# Design review: a helical minibinder against a YgjP-like metallopeptidase

The starting design was a 71-residue minibinder with two helices joined by a loop, directed at a YgjP-like metallopeptidase domain-containing protein from Alphaproteobacteria. All structures and outcomes here were predicted rather than measured, and real binding may differ.

Target sequence: MVSVELYAHRPSGSDLIEAQLEGWYKDRARGQFTARLVACADRFPDPQAIMPTGVIVRQMSARWGSMSAGGRLVLNRRLVQAAPHEIDCVIVHELCHRVHHHHGPEFYKLLTRIMPDWTKRKVSLEKRLV

Starting binder sequence: VEKARRELEDSQRKFARELRRLRRARRRIAAKGVFTPEDEREEDDLRSSVMTHRAVAPYFRRRFERAVAAA

Co-folded model of the target and the binder:
Amino acid sequence: MVSVELYAHRPSGSDLIEAQLEGWYKDRARGQFTARLVACADRFPDPQAIMPTGVIVRQMSARWGSMSAGGRLVLNRRLVQAAPHEIDCVIVHELCHRVHHHHGPEFYKLLTRIMPDWTKRKVSLEKRLV
Amino acid sequence: VEKARRELEDSQRKFARELRRLRRARRRIAAKGVFTPEDEREEDDLRSSVMTHRAVAPYFRRRFERAVAAA
């Protein structure tokens, strides 16, 4: 019992390598997602008004993305496997929440204006990763 | 032009602020000598914010430069 806890505080060489590789993949994912964020924000008439305070990459079970209360864009780690136009669909959807908090008519009017083909991109993403 | 300048300056201030927050968090963690899961999450979130603002600032710089060129 105590010996198991001591091992948890002393990672092996293999554990350190896996942590370093995970850090590299996470940083590369952030780089890719941030590049898509800038491209997506440029679609909006006022990019500063919708620009998130940060991009966070996390393992998520139920959704592709979210916008936190602090204005951080949270993206599912699995999106690294998606095509850029599918990633953009998720990002634009979340950026629209900076303007319209609820999924009402004004939200979908904005989403369709910014990205007219968003439904096709959503279907493509679901076929690829679901 | 003036709006674009404010946007650029705001993005630069945000980057500097997040960088200071990251450095402060790292100093605090080093001083206590223990690295908890909560510390790891805080540092990761701050690093993510710094990386994001580093990429966003050049975007607003380009917007400012375009606004100046169009004037």

The binder's second helix made most of the contacts. Near the loop, its Asp44, Asp45 and Arg47 met a charged patch of target Lys26, Asp27, Arg30 and Arg58. Its middle lay along target Thr53 to Val55, where a loop becomes a strand. Farther on, binder Val56, Tyr59, Phe60 and Arg63 covered a surface including target Val38, Pro47 and Met51. The first helix reached target Asp46 and Gln48.

Each mutant was made from, and compared with, the best binder design up to that point, called the template.

## The charged patch around target Arg30

In p.Lys3Arg + p.Ser48Asn, the original lysine had formed a salt bridge with target Asp46, and the serine had rested against target Arg30 and hydrogen-bonded to it. Predicted binding was weaker. The mutant could not be placed reliably on the target, so its contacts offered no explanation.

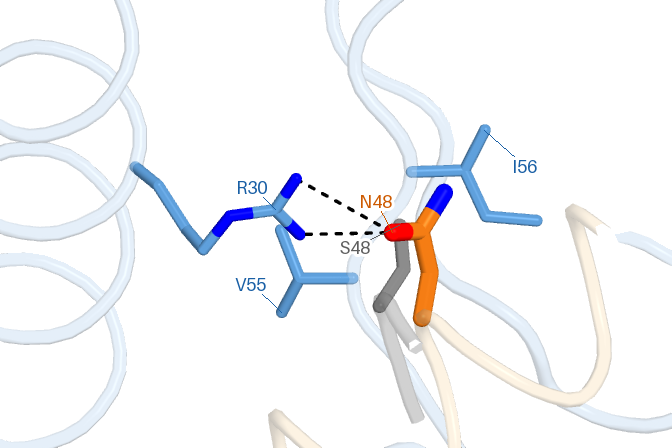
The p.Ser48Asn site beside target Arg30, Val55 and Ile56, with the old side chain in gray, the new one in orange and target residues in blue. Only one of the repeated predictions is pictured each time, with dashes for its possible hydrogen bonds; the text counts only contacts that most of the models share.

The mutant p.Asp44Ala + p.Arg47Asn replaced an aspartate paired with target Lys26 and Arg30, and an arginine paired with target Asp27 but close to the like charge of Arg30. It ranked about the same, and the template stayed. Neither new residue held a steady contact, while binder Ser49 gained a hydrogen bond to target Arg72. These salt bridges may have offered little net benefit, as is common where water competes for charged groups.

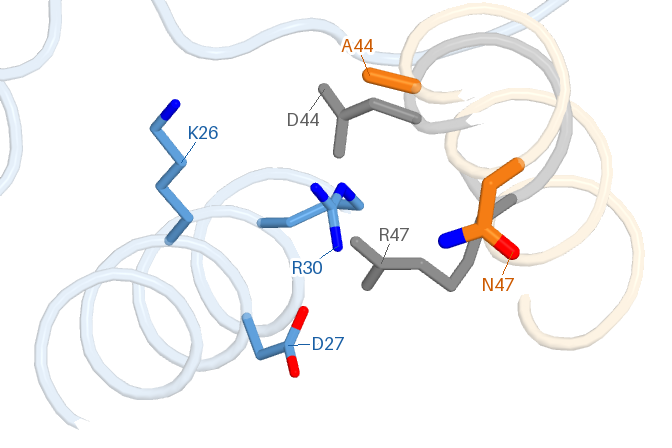
The p.Asp44Ala + p.Arg47Asn sites with target Lys26, Asp27 and Arg30.

Both binder residues changed in p.Ser48Gly + p.Met51Val had leaned on target Arg30, the serine also through a hydrogen bond. This mutant was expected to be a far stronger binder and became the template. Gly48 only grazed target Arg30, Gly54 and Val55, Val51 still lay against Arg30, and binder Asp44 gained a salt bridge to target Arg58. Smaller side chains plausibly let the helix settle more comfortably, though neither mutation could be credited alone.

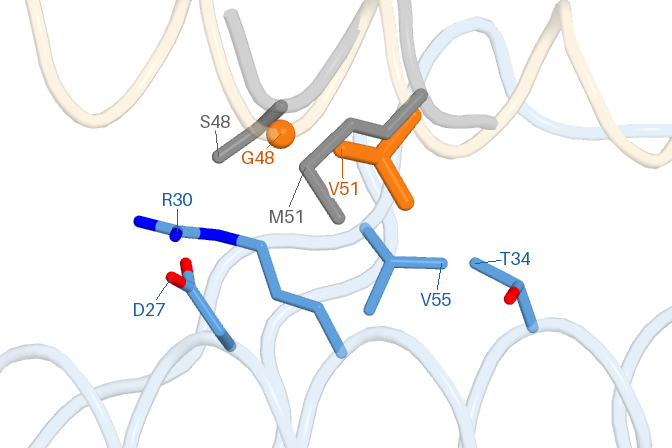
The p.Ser48Gly + p.Met51Val sites with target Asp27, Arg30, Thr34 and Val55.

## The surface around target Asp42 and Pro47

The single mutation p.Arg63Phe altered a side chain that had rested on target Pro47. It was predicted to impair binding severely, and no dependable binding arrangement emerged. Aromatic rings often stack well on proline, but this site may have needed arginine's flexibility, or its charge near target Asp42.

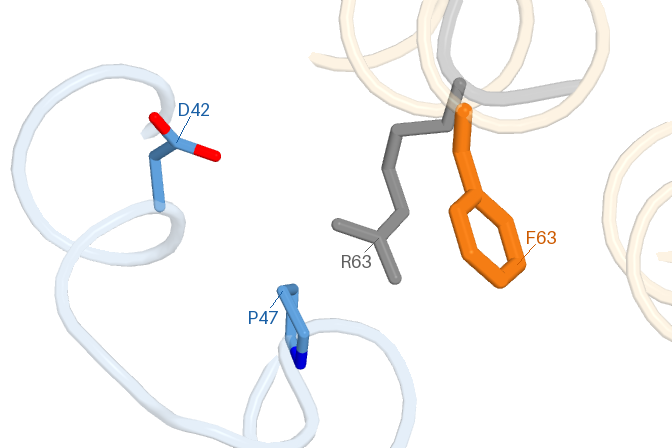
The p.Arg63Phe mutant laid onto the template's pose, with target Asp42 and Pro47.

In p.Glu18Arg + p.Tyr59Phe, the glutamate had lacked a steady partner, whereas the tyrosine had nestled against target Val38, Asp42, Pro47 and Met51 and hydrogen-bonded to Asp42. The pair came out behind in the prediction. Phe59 preserved the packing without the hydrogen bond, and Arg18 merely brushed target Thr53. Loss of the hydroxyl was a likely cause, although the charge reversal could also have contributed.

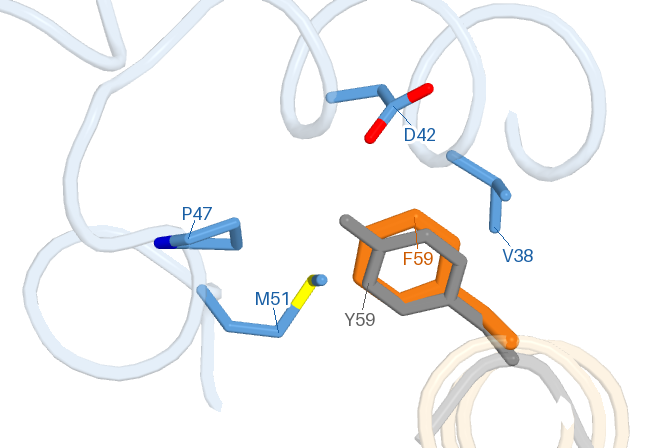
The p.Tyr59Phe site with target Val38, Asp42, Pro47 and Met51.

The same tyrosine changed in p.Arg41Lys + p.Tyr59Leu, together with an arginine near the like charge of target Arg58. This mutant ranked worse. Lys41 left that repulsion in place, and Leu59 reached only target Val38 and Asp42, with no hydrogen bond. Binder Phe60 lost target Met51, though binder Arg63 gained a salt bridge to target Asp42 and a hydrogen bond to the backbone of target Pro45. Both replacements at position 59 suggested that the site favored a ring bearing a hydroxyl.

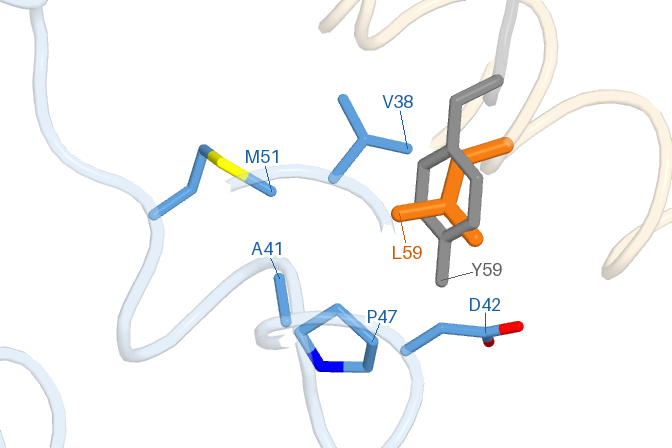
The p.Tyr59Leu site with target Val38, Ala41, Asp42, Pro47 and Met51.

Two arginines were replaced in p.Arg26Trp + p.Arg63Ile, the first without a steady contact and the second lying on target Pro47. Predicted binding was much weaker. The binder shifted, leaving Ile63 without a lasting partner and taking its Phe60 off target Pro47. Trp26 met target Leu6 and His9, while binder Leu19, Leu22 and Phe35 also touched the target's N-terminal region. The tryptophan may have encouraged a competing placement just as the original one lost support at position 63.

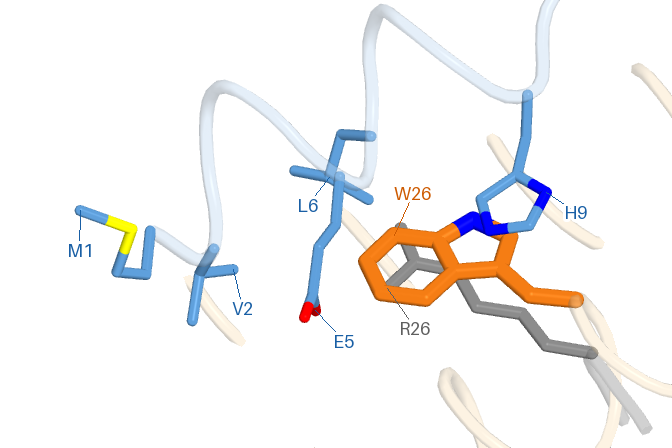
The p.Arg26Trp site with target Met1, Val2, Glu5, Leu6 and His9.

## The target loop from Asp46 to Thr53 and the strands beside it

The histidine replaced in p.His53Met had hydrogen-bonded to the backbone of target Thr53. The mutation was predicted to improve binding and was carried forward. Met53 packed against that threonine instead, and binder Asp44 lost its salt bridge to target Arg58. A flexible nonpolar chain apparently suited this spot better than a polar group, which must shed water to form its bond.

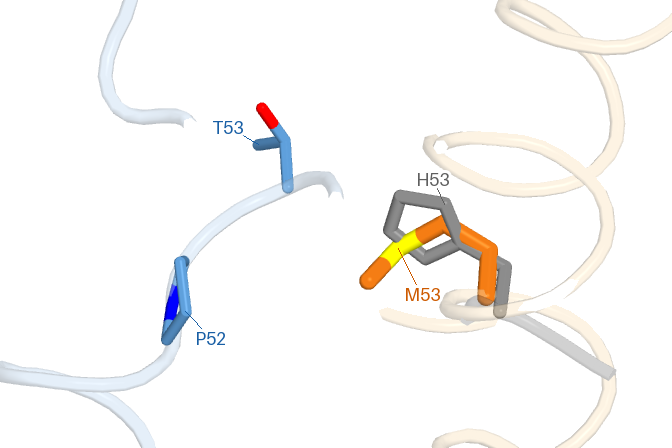
The p.His53Met site with target Pro52 and Thr53.

In p.Glu7Thr + p.Val56Asn, the glutamate had touched target Gln48 near the like charge of target Asp46, and the valine had lain against target Met51. The mutant came out far behind in the prediction, with too uncertain a placement to assign contacts. A polar amide facing methionine was a plausible cause, but its effect was not separated from that of the threonine.

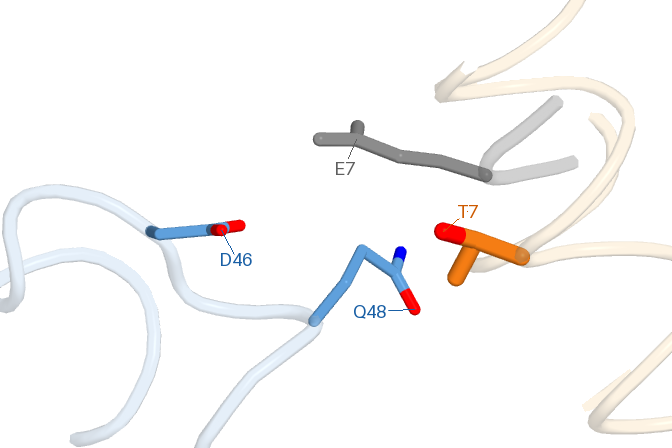
The p.Glu7Thr site with target Asp46 and Gln48.

With p.Leu46Tyr, a leucine that only skimmed target Arg72 became aromatic. Predicted binding was essentially unchanged, and the mutation was not kept. The tyrosine made the same glancing contact, suggesting a position at the margin of the interface.

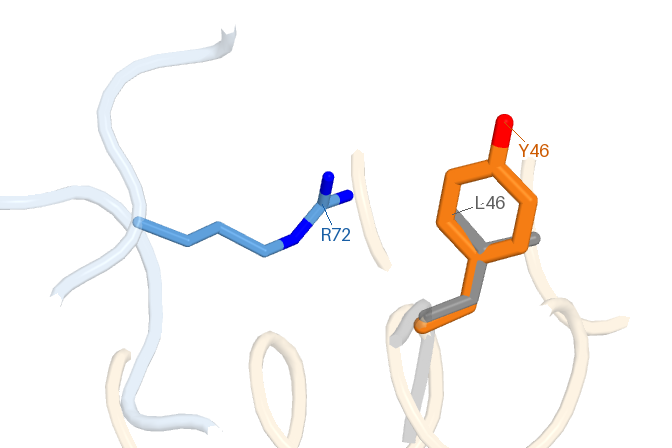
The p.Leu46Tyr site with target Arg72.

The mutant p.Arg47Leu + p.Met53Asn replaced the arginine paired with target Asp27 and the methionine resting on target Thr53. It was expected to be a weaker binder. Leu47 found no steady partner, and Asn53 hydrogen-bonded to the backbone of target Thr53, as histidine had. This fitted a preference for nonpolar packing at binder position 53, though the lost salt bridge may also have mattered.

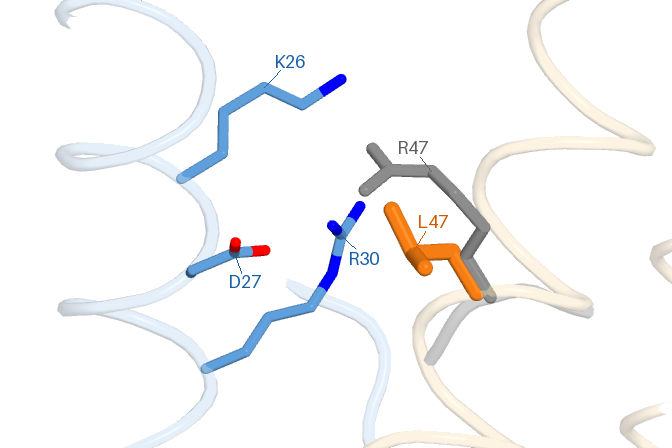
The p.Arg47Leu site with target Lys26, Asp27 and Arg30.

Before p.Arg41Tyr + p.Ser49Leu, the arginine had lain against target Arg58 despite their like charges, and the serine had hydrogen-bonded to target Arg72 and the backbone of target Thr53. The mutant ranked far worse. Tyr41 made no lasting contact, Leu49 pressed against target Gly54, Ile56 and Arg72, and binder Glu18 lost a salt bridge to that arginine. Leucine may have crowded a site suited to a small polar residue, although the tyrosine could have shared the blame.

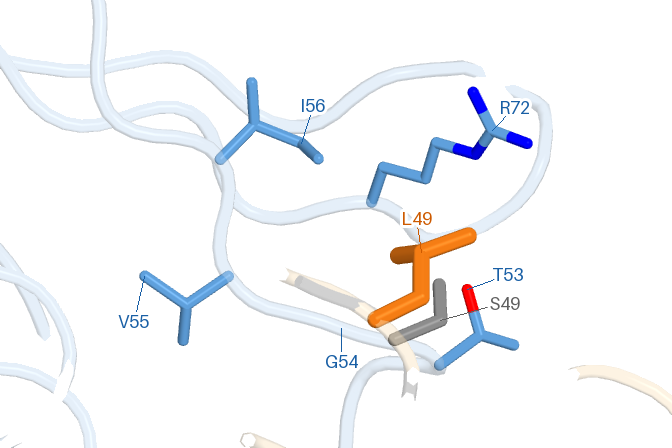
The p.Ser49Leu site with target Thr53 to Ile56 and Arg72.

## The binder's periphery and the strand at target Gly54

Neither residue changed in p.Phe35Arg + p.Pro58Ala had kept steady contact with the target, the phenylalanine lying in the binder's loop and the proline in its second helix. The mutant came out ahead in the prediction and became the template. The new residues also lacked steady contacts, but the first helix engaged further: binder Asp10 packed against target Gln48, and binder Lys14 lay on target Thr53 and hydrogen-bonded to the backbone of target Met51.

Meanwhile, binder Arg41 no longer sat near target Arg58, and binder Ser49 lost its bonds to target Thr53 and Arg72. The benefit was presumably indirect. Removing a proline can regularize a helix, and arginine suits an exposed loop, but neither change was tested alone.

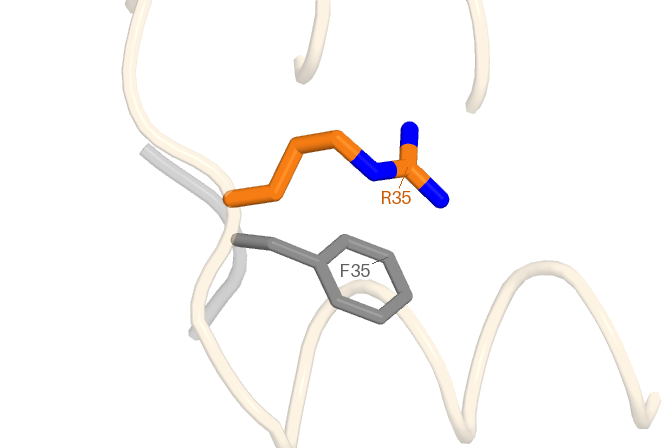
The p.Phe35Arg site, with no target residue near enough to be drawn.

The serine replaced in p.Ser49His had, in this template, hydrogen-bonded to the backbone of target Val55. The change was predicted to impair binding. His49 traded that bond for packing against target Gly54 and Arg72. Binder Thr52 gained contact with target Gly54, but the newly acquired contacts of binder Asp10 and Lys14 disappeared. The ring was probably too bulky to take serine's place beside the strand.

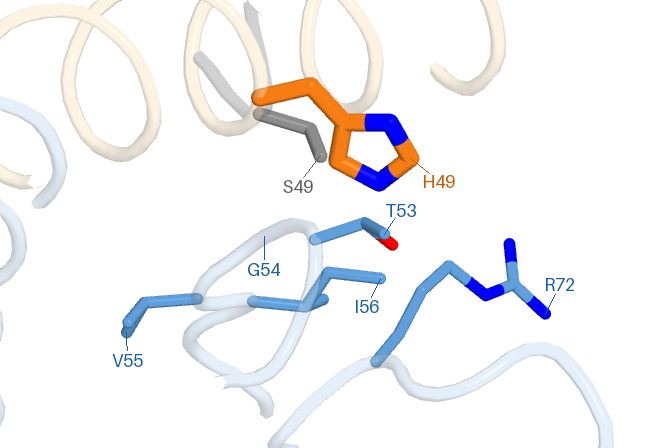
The p.Ser49His site with target Thr53 to Ile56 and Arg72.

In p.Glu7Thr + p.Ser49Asp, that serine changed along with the glutamate beside target Asp46 and Gln48. Predicted binding was weaker. Thr7 touched and hydrogen-bonded to target Gln48, and Asp49 formed a salt bridge with target Arg72 in place of the backbone bond. However, the binder shifted, losing the same Asp10 and Lys14 contacts and bringing its Arg41 back near target Arg58. The local gains apparently did not repay the altered seating.

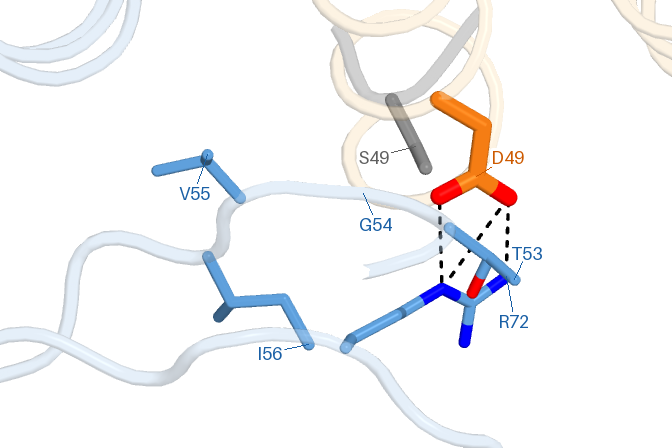
The p.Ser49Asp site with target Thr53 to Ile56 and Arg72.

The mutant p.Arg17Lys + p.Met53Tyr altered an arginine that just reached target Thr53 and a methionine that covered target Thr53 and Gly54. It was expected to be a much weaker binder. Lys17 had no steady partner, while Tyr53 rested on target Thr53 and hydrogen-bonded to the backbone of target Pro52. The added contacts of binder Asp10 and Lys14 were again lost. Since the lysine was a conservative change, the rigid ring at position 53 seemed the likelier cause.

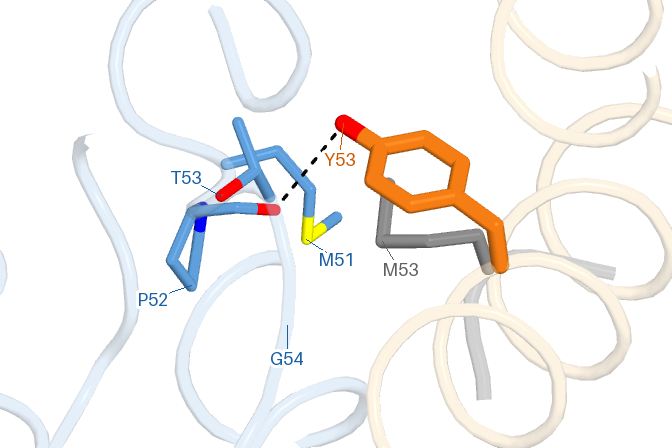
The p.Met53Tyr site with target Met51, Pro52, Thr53 and Gly54.

In p.Arg47Ala + p.Thr52Phe, the arginine had paired with target Asp27, and the threonine had touched target Thr34 and Val55, hydrogen-bonding to the former. The mutant ranked worse. Ala47 lost the salt bridge, while Phe52 spread over target Thr34, Leu37 and Pro52 to Val55 without the hydrogen bond. Binder Asp10 lost its packing on target Gln48, and binder Lys14 its backbone bond to target Met51. The ring's wider footprint apparently could not offset these losses.

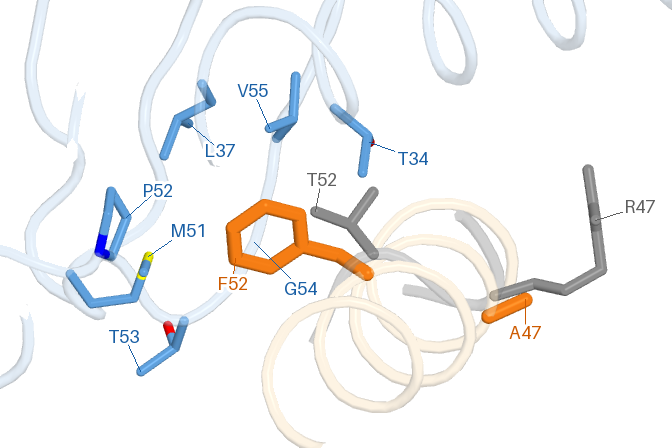
The p.Arg47Ala + p.Thr52Phe sites with target Thr34, Leu37 and Met51 to Val55.

## The whole interface

The best design carried p.Phe35Arg + p.Ser48Gly + p.Met51Val + p.His53Met + p.Pro58Ala. It was expected to be a far stronger binder than the starting design, and its interface was predicted with confidence.

Final binder sequence: VEKARRELEDSQRKFARELRRLRRARRRIAAKGVRTPEDEREEDDLRGSVVTMRAVAAYFRRRFERAVAAA

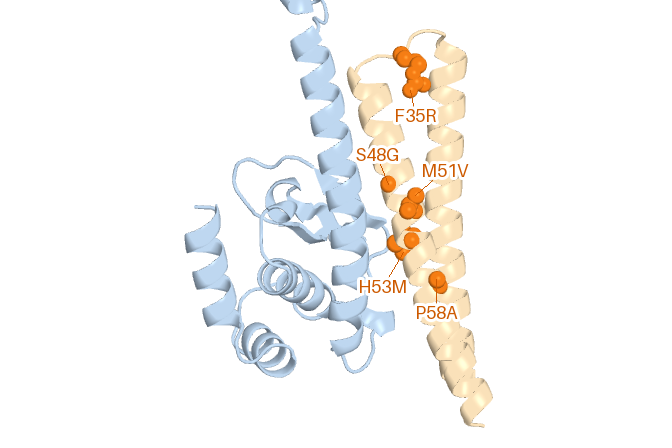
The final complex, with the target in pale blue, the binder in pale orange and side chains that differ from the start as orange spheres.

The predictions favored a binder that covered target Val38, Pro47 and Met51 with its Val56, Tyr59, Phe60 and Arg63, the tyrosine hydroxyl and the arginine both engaging target Asp42. Along the middle of the second helix they favored compact residues: Gly48 and Val51 as a pair, Ser49 bonded to the target strand, and Thr52 bonded to target Thr34. Binder position 53 did best with flexible, nonpolar methionine. Away from the contact surface, binder Arg35 and Ala58 helped as a pair, perhaps by bringing Asp10 and Lys14 of the first helix onto the target loop. The salt bridges of binder Asp44 and Arg47 appeared dispensable when removed together.

The clearest changes to avoid, according to the predictions, were phenylalanine at binder position 63 and histidine at 49, each tested alone. Paired mutations also argued, less directly, against leucine or aspartate at 49, a large ring at 52, asparagine or tyrosine at 53, a polar residue at 56 and loss of the tyrosine at 59. Extra local contacts were generally not favored when they came at the expense of how both helices sat on the target.